# Changing a nanobody against a BrnT family toxin

The target was a BrnT family toxin from Anaerolineae.

Target sequence: MKKQKALKFHWEAQKAARNEDKYGVTFEVASSVFQDWHAVYFDDEEHSQNEKREMVIGRASDRRILTCFFTRTNDAVHIIAARLATHREKKEYADANNSRVIYQIK

Starting nanobody, numbered sequentially and not by an antibody scheme: QVQLVESGGGLVQAGGSLRLSCAASGSVSNIISMGWYRQAPGKQRDFLAVISLGGNTDYADSVKGRFTISRDNAKNTAYLQMNSLKVEDTAVYYCAARSFSNLFERYWGQGTQVTVSS

A model of the two together, with the target as the first chain:
């Protein structure tokens, strides 16, 4: 039995190129959001029920707060789009972590 | 299902060291990261450190330089080496894990007490 210890990332190269042109975010950098322990995940039920789309807000390796849209299988993430988080999304990221982070040792 | 069991807590004098362990069992092949938190009486649970499968680490500023997280992938165990302990480090220490099968919520251990006396 093959043992999977790390997330694998896939994407369509043309979508990645368009995303970088439009938003200034590579999917390589976007994939680093999945290593952010503080990242917040959501189901994106606005899309069709035949494709379960998920969303994550997290800090990328270049220190930006990004929103990444993806689907997943048992051991892989398929990145669909990524962009800078909006002000509301940054607030959701901060709020989800405030009860555990902001009131710690001041 | 992942179960986390912390060990290594206890009483230690200020300036001393302790090494905490967190053993994971159950569906461990889906664990993508393990981390440590602590909670002092009357305070919120505070993030301390995290380590990913690839070995990348991150630390809260309050413990950088004093605490080191590591892991043994073969044993599915994370460790927290705590040096230069202060009375302010007194807390219940919790292990946490994130699994790819459930990205929305973390798994938590029951905690281990660390008491630092002056």
């Amino acid at each position: 039995m093959k043992k999977q210890k790390a997330l694998k990332f896939h994407w369509e190269a043309q979508k990645a190129a368009r995303n970088e042109d439009k938003y200034g975010v590579t999917f390589e950098v976007a994939s680093s959001v999945f290593q952010d322990w503080h990242a917040v995940y959501f189901d994106d039920e606005e899309h069709s029920q035949n494709e379960k789309r998920e969303m994550v807000i997290g800090r990328a390796s270049d220190r930006r707060i990004l929103t990444c849209f993806f689907t997943r299988t048992n051991d892989a993430v398929h990145i669909i789009a990524a962009r800078l988080a909006t002000h509301r999304e940054k607030k959701e990221y901060a709020d989800a972590n405030n009860s555990r982070v902001i009131y710690q040792i001041k | 299902q992942v179960q986390l069991v912390e060990s290594g807590g206890g009483l230690v004098q200020a300036g001393g060291s302790l090494r905490l362990s967190c053993a994971a069992s159950g569906s461990v092949s889906n664990i993508i990261s393990m981390g440590w938190y602590r909670q002092a009486p009357g305070k919120q649970r505070d993030f301390l450190a995290v380590i990913s499968l690839g070995g990348n680490t991150d630390y809260a500023d309050s413990v950088k330089g004093r605490f080191t997280i590591s892991r043994d992938n073969a044993k599915n165990t994370a460790y927290l080496q705590m040096n230069s302990l202060k009375v302010e480090d007194t807390a219940v220490y919790y292990c946490a894990a994130r699994s790819f099968s459930n990205l929305f919520e973390r798994y938590w251990g029951q905690g281990t007490q660390v008491t630092v006396s002056s």

All structures and effects on binding described here were computed, and none was tested by experiment.

## Leu53→Asp and Phe100→Gln

The first variant made two hydrophobic binder residues polar. Leu53, in CDR2, lay against target Lys5 and Ala6. Phe100, in CDR3, sat among target Leu7, Arg72, Asn74, Asp75 and Val77, and its backbone hydrogen-bonded to Arg72.

Predicted binding was worse than that of the starting design, which remained the baseline. The variant could not be placed reliably on the target. Lost hydrophobic contact was a plausible cause, though neither change could be blamed alone.

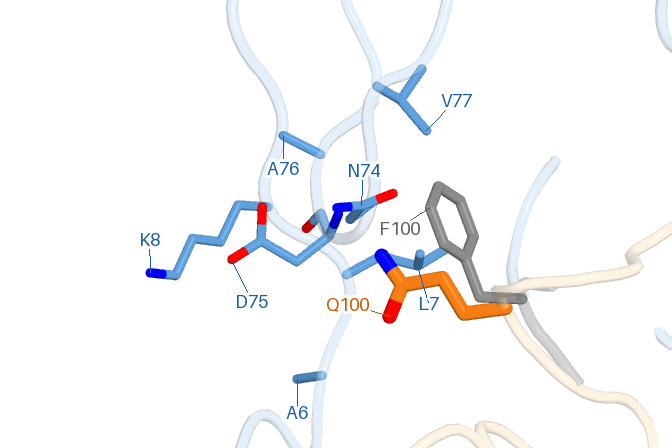
Phe100→Gln overlaid on the earlier pose, with the old side chain gray, the new one orange and target residues, including Leu7, Asn74, Asp75 and Val77, blue. In every panel, a dashed line is a polar contact in that particular model; some don't hold up in repeat predictions, and the text doesn't count them.

## Leu53→Tyr and Phe104→His

Binder Leu53, beside target Lys5 and Ala6, became tyrosine. In CDR3, Phe104, which rested on target Tyr41, Phe42 and Asp43, became histidine.

The pair was predicted to be an improvement and formed the new baseline. Tyr53 touched target Gln4 and Lys5 and hydrogen-bonded to the Gln4 backbone. His104 kept the old ring's contacts and added a hydrogen bond to target Glu54. Rings bearing polar groups may have suited these partly polar surfaces, but their contributions were not separated.

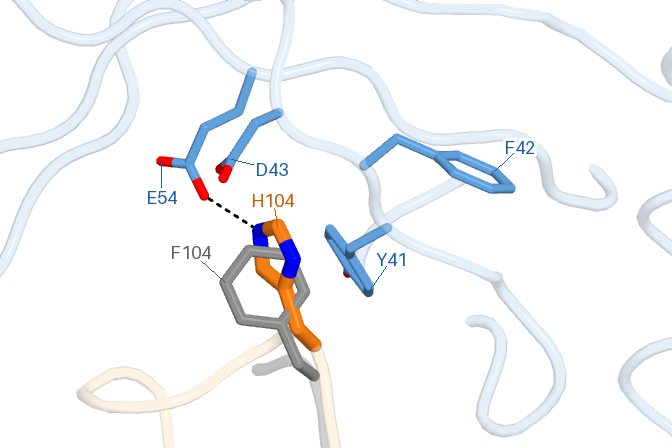
Phe104→His with target Tyr41, Phe42, Asp43 and Glu54.

## Arg98→Val

Arg98, in the binder's CDR3, lay against target Trp37 and Tyr41 and hydrogen-bonded to the backbone of Trp37 and Ala39.

With valine there, the binder was predicted to bind far less tightly, and Arg98 stayed. No dependable model of the complex emerged. Valine's short side chain cannot donate hydrogen bonds, so it presumably gave up the hold on the target backbone.

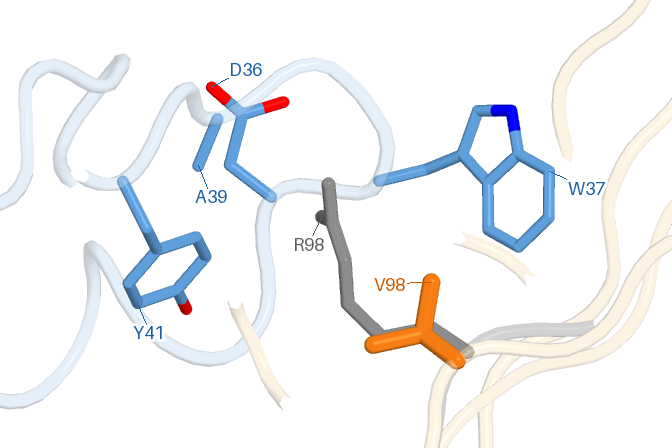
Arg98→Val with target Asp36, Trp37, Ala39 and Tyr41.

## Val28→Thr

Binder Val28, in CDR1, only grazed target Gln4. Threonine offered a similar shape with a hydroxyl group.

Computed binding was on par with the baseline, and the change was not kept. Thr28 made no lasting contact with the target, suggesting that this position was too peripheral for the swap to matter.

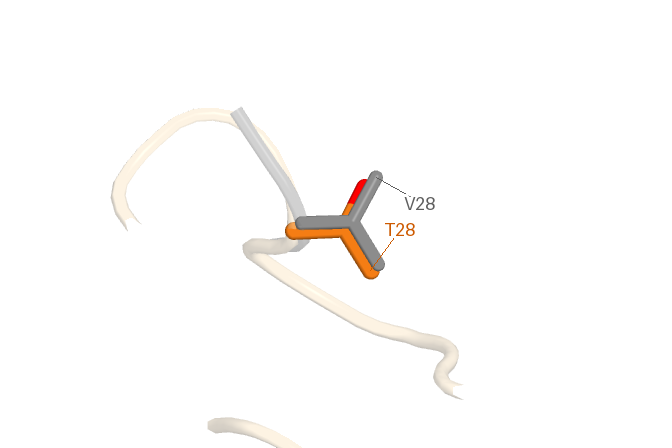
Val28→Thr, with no target residue near enough to be drawn.

## Arg98→Lys

Lysine preserved the positive charge of binder Arg98, which bonded to the target backbone at Trp37 and Ala39 and leaned on Trp37 and Tyr41.

The change was predicted to be a large setback and was dropped. Lys98 kept both the hydrogen bond and the packing with target Trp37, but lost Ala39 and Tyr41. Charge alone was apparently insufficient. Arginine's flat guanidinium group can bridge neighboring carbonyls and lie against aromatic rings, a combination that neither lysine nor valine matches.

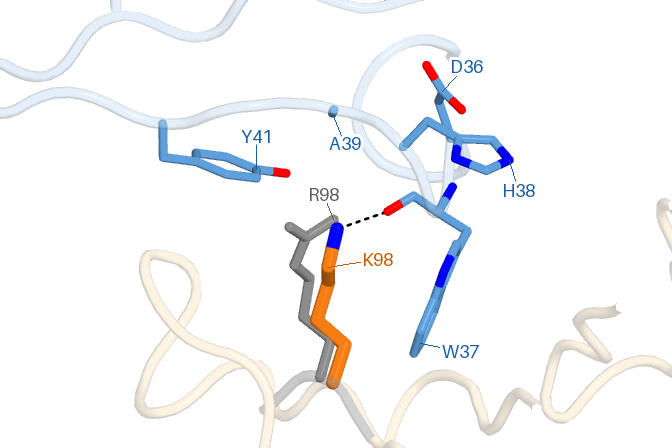
Arg98→Lys with target Asp36, Trp37, His38, Ala39 and Tyr41.

## Leu103→Ala

Leu103, in the binder's CDR3, nestled against target Tyr41, Phe70 and Arg72. Alanine cut it back to a methyl group.

The shortened variant was expected to bind much less tightly, so leucine was retained. Its position on the target was uncertain. Because alanine is also nonpolar, the likely loss was the bulk needed to cover the target's aromatic patch.

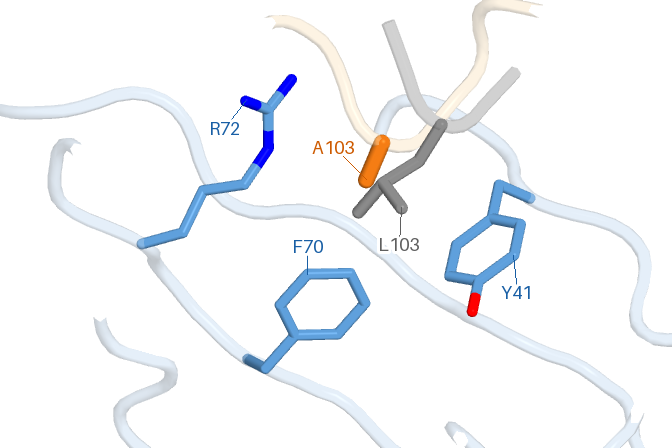
Leu103→Ala overlaid on the earlier pose, with target Tyr41, Phe70 and Arg72.

## Ser29→Lys

Binder Ser29, in CDR1, had no consistent contact with the target. Lysine added length and a positive charge.

Modeled binding roughly matched the baseline, which kept its serine. Lys29 merely brushed target Gln4 and Lys5, probably too lightly to contribute.

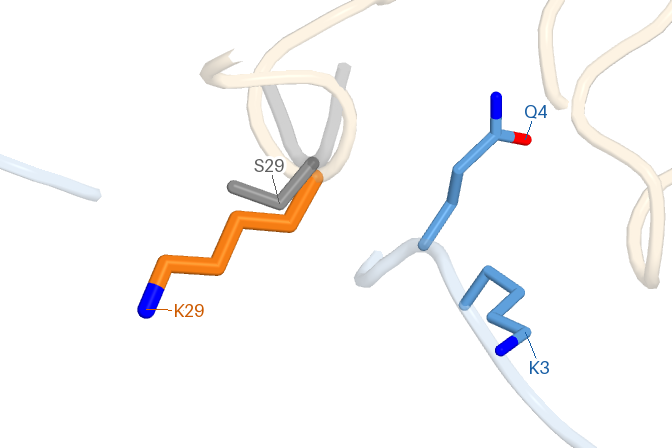
Ser29→Lys with target Lys3 and Gln4.

## Tyr53→His

Binder Tyr53 touched target Gln4 and Lys5 and bonded to the Gln4 backbone. Histidine put a smaller polar ring in its place.

The prediction was a wash, and Tyr53 stayed. His53 preserved those interactions, added another hydrogen bond to target Gln4 and reached Ala6. The extra contacts did not explain the unchanged result, a reminder that a new hydrogen bond need not bring a net gain.

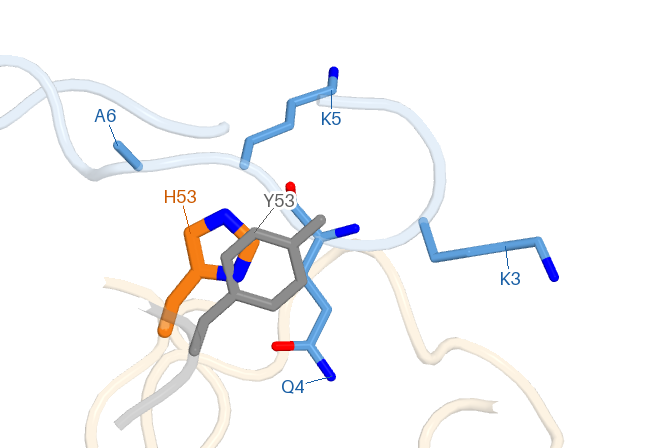
Tyr53→His with target Lys3, Gln4, Lys5 and Ala6.

## Leu103→Glu and His104→Ile

Neighbors in the binder's CDR3 changed together. Leu103 contacted target Tyr41, Phe70 and Arg72, while His104 lay along target Tyr41, Phe42 and Asp43 and bonded to Glu54.

With both changes, the binder was predicted to hold the target far less tightly, and neither was kept. No binding arrangement could be trusted. Glutamate would have brought charge to an aromatic patch, and isoleucine could not have bonded to Glu54. Either or both may have mattered.

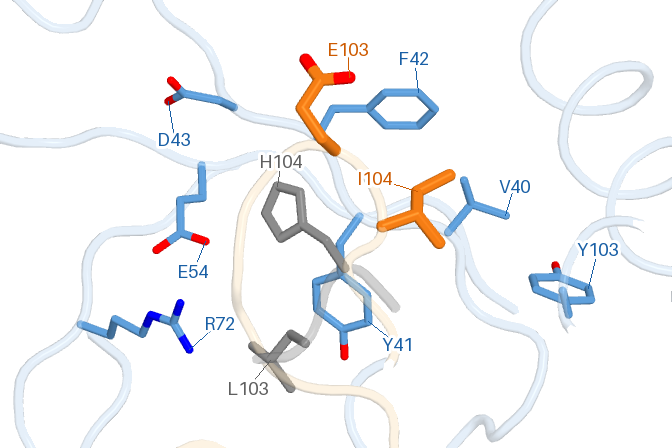
Leu103→Glu and His104→Ile with target residues including Tyr41, Phe42, Asp43, Glu54 and Arg72.

## Ser101→Glu

Binder Ser101, in CDR3, made glancing contact with target Arg72. Glutamate placed an opposite charge near that arginine.

The change was computed to make little difference and was not adopted. Glu101 still only skimmed Arg72, so the nearby charges apparently formed no useful salt bridge.

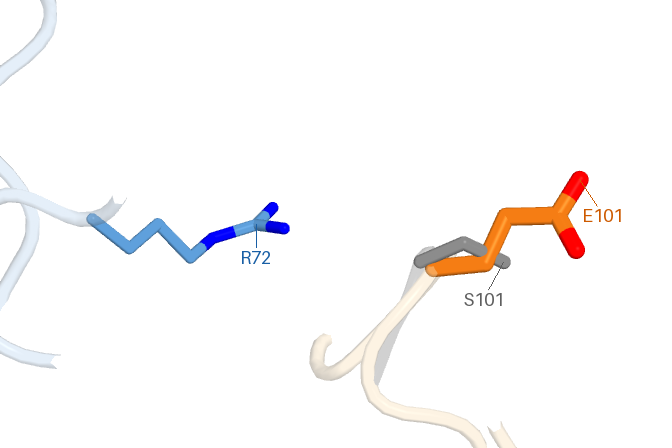
Ser101→Glu with target Arg72.

## Ile32→Glu

Ile32, in the binder's CDR1, made a hydrophobic contact with target Leu7.

With glutamate there, the binder appeared in the modeling to bind far more weakly, and Ile32 stayed. The new contacts could not be established. A carboxylate is costly to strip of water, and a neighboring leucine would probably have offered nothing in return.

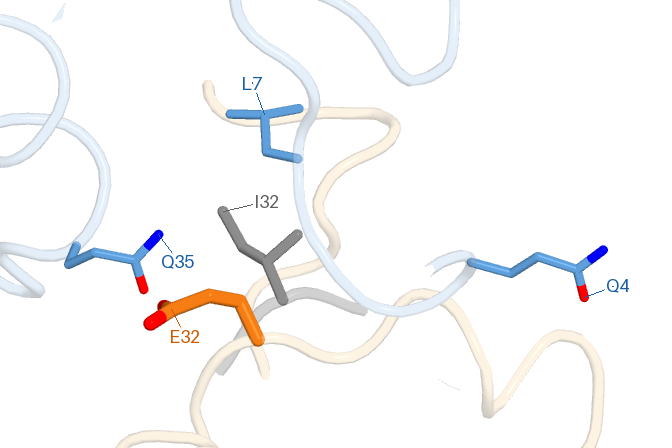
Ile32→Glu with target Gln4, Leu7 and Gln35.

## Ser33→Ala

Binder Ser33, in CDR1, touched target Trp37, as did binder Tyr37, Phe47, Val50, Ala96, Arg98 and Arg106. Alanine removed only the serine's hydroxyl.

Predicted binding was better than the baseline's, and Ala33 was carried forward. It still touched Trp37 and gained no new partner. The benefit may have come from a less polar lining for the pocket around the tryptophan.

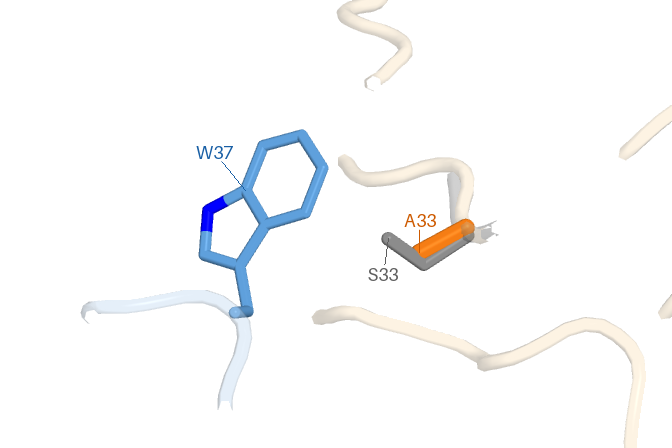
Ser33→Ala with target Trp37.

## Gly35→Leu

Binder Gly35, at the end of CDR1, scarcely reached target Trp37. Leucine introduced a large, branched hydrophobic side chain.

This was a major predicted setback and was discarded. The modeling gave no convincing placement for the binder. Leucine may have occupied space that the target's tryptophan needed.

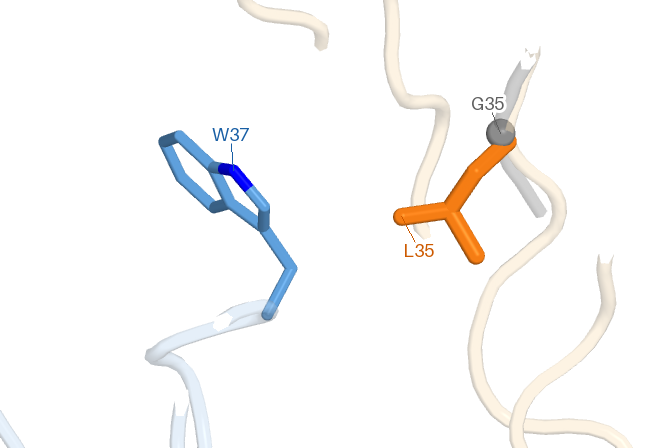
Gly35→Leu with target Trp37.

## Leu103→Asn

Binder Leu103, against target Tyr41, Phe70 and Arg72, was exchanged for a polar residue of similar size.

With asparagine, the binder was expected to bind far less tightly, and the baseline stood. The geometry of the complex was unresolved. Taken with the alanine variant, this suggested that the site needed both bulk and hydrophobicity.

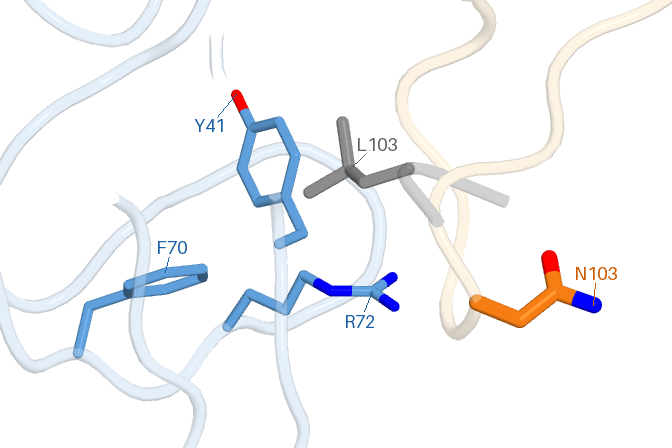
Leu103→Asn overlaid on the earlier pose, with target Tyr41, Phe70 and Arg72.

## Gly35→Ala

Alanine added a methyl group to binder Gly35, which had only marginal contact with target Trp37.

Computed binding surpassed the baseline's, and this variant took its place. Ala35 settled against Trp37, and binder Arg98 gained a hydrogen bond to the backbone of target Asp36. The methyl probably filled a gap too small for leucine, showing how two nonpolar side chains can have opposite effects at one position.

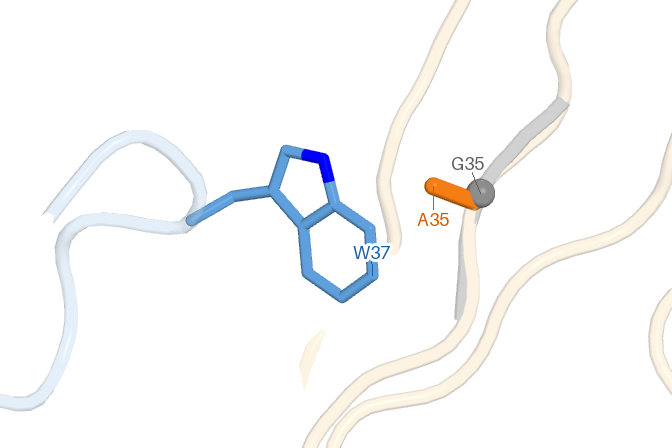
Gly35→Ala with target Trp37.

## Tyr53→Ser and Leu103→Gly

Both changes made binder residues smaller. In the current baseline, Tyr53 lay against target Lys5 and Ala6, and Leu103 against target Tyr41, Phe70 and Arg72.

The pair was predicted to be a severe setback and was left behind. Ser53 contacted target Gln4 instead, while Gly103 kept only a faint contact with Arg72. Hydrogen bonds from binder Arg98 and Arg106 to the target backbone, at Asp36 and Trp37 respectively, also disappeared. Removing the leucine was a likely cause given the earlier variants, although the serine may have contributed.

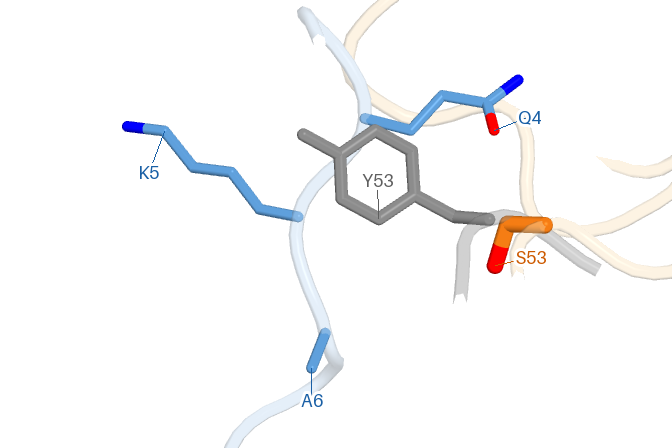
Tyr53→Ser with target Gln4, Lys5 and Ala6.

## Phe100→Leu and Asn102→Tyr

In the binder's CDR3, Phe100 touched target Leu7, Arg72, Asn74, Asp75 and Val77, whereas Asn102 had no regular partner on the target.

With these changes, the binder was predicted to bind less tightly, so neither was retained. Leu100 still met Leu7, Arg72 and Asp75 and kept its backbone bond to Arg72, but lost Asn74 and Val77. Tyr102 found no stable contact. Elsewhere, binder Leu103 parted from target Arg72, and binder Gln44, in the framework, lost a hydrogen bond to target Asn98. Leucine probably filled the site less fully than the phenyl ring, though an indirect effect of Tyr102 could not be excluded.

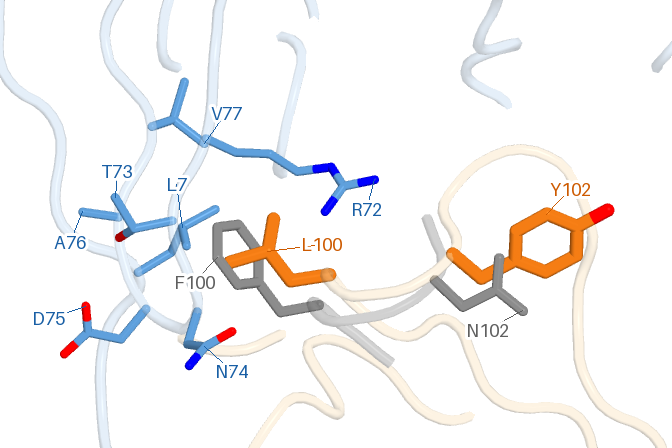
Phe100→Leu and Asn102→Tyr with target Leu7 and the stretch from Arg72 to Val77.

## Arg98→Leu and Leu103→Asp

Binder Arg98 now bonded to the target backbone at Asp36, Trp37 and Ala39 and rested on Trp37 and Tyr41. Binder Leu103 covered target Tyr41, Phe70 and Arg72.

Predicted binding fell far below that of the baseline, which was kept. No credible bound structure was obtained. The variant presumably sacrificed both hydrogen bonding and hydrophobic cover, in unknown proportions.

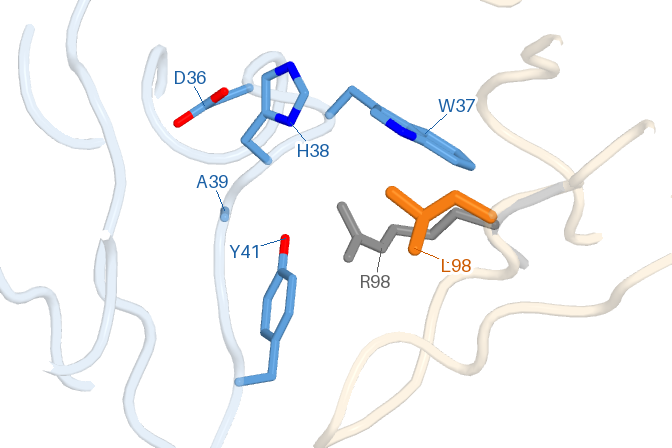
Arg98→Leu overlaid on the earlier pose, with target Asp36, Trp37, His38, Ala39 and Tyr41.

## The final design: Ser33→Ala, Gly35→Ala, Leu53→Tyr and Phe104→His

The best design carried these four changes and was predicted to bind far better than the starting nanobody. Confidence in its modeled interface was moderate.

Final sequence: QVQLVESGGGLVQAGGSLRLSCAASGSVSNIIAMAWYRQAPGKQRDFLAVISYGGNTDYADSVKGRFTISRDNAKNTAYLQMNSLKVEDTAVYYCAARSFSNLHERYWGQGTQVTVSS

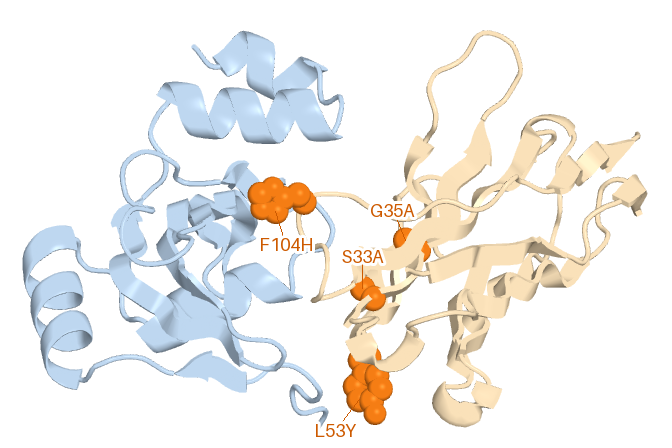
The whole final complex, with the target pale blue, the binder pale orange and the side chains that differ from the start as orange spheres.

## What the predictions favored for this target

The predictions favored a snug, largely nonpolar pocket around target Trp37. Alanine was the best residue tried at binder positions 33 and 35. Binder Tyr37, Phe47, Val50, Ala96 and Arg106 also lined the pocket but were never varied. Beside it, binder position 98 called for arginine, which linked the target backbone at Asp36, Trp37 and Ala39.

Further along CDR3, the predictions favored bulky hydrophobic residues: Leu103 against target Tyr41 and Phe70 and, on the evidence of paired changes only, Phe100 against target Leu7 and Val77. Polar rings suited binder positions 53 and 104, although their benefit was seen only together. Tyrosine and histidine served about equally at 53, and His104 ended up hydrogen-bonded to target Asp43 and Glu54.

The changes tried at binder positions 28, 29 and 101 offered no predicted gain. The models argued against crowding position 35, putting an acid at 32, shrinking Leu103 or making it polar, and replacing Arg98, even with lysine.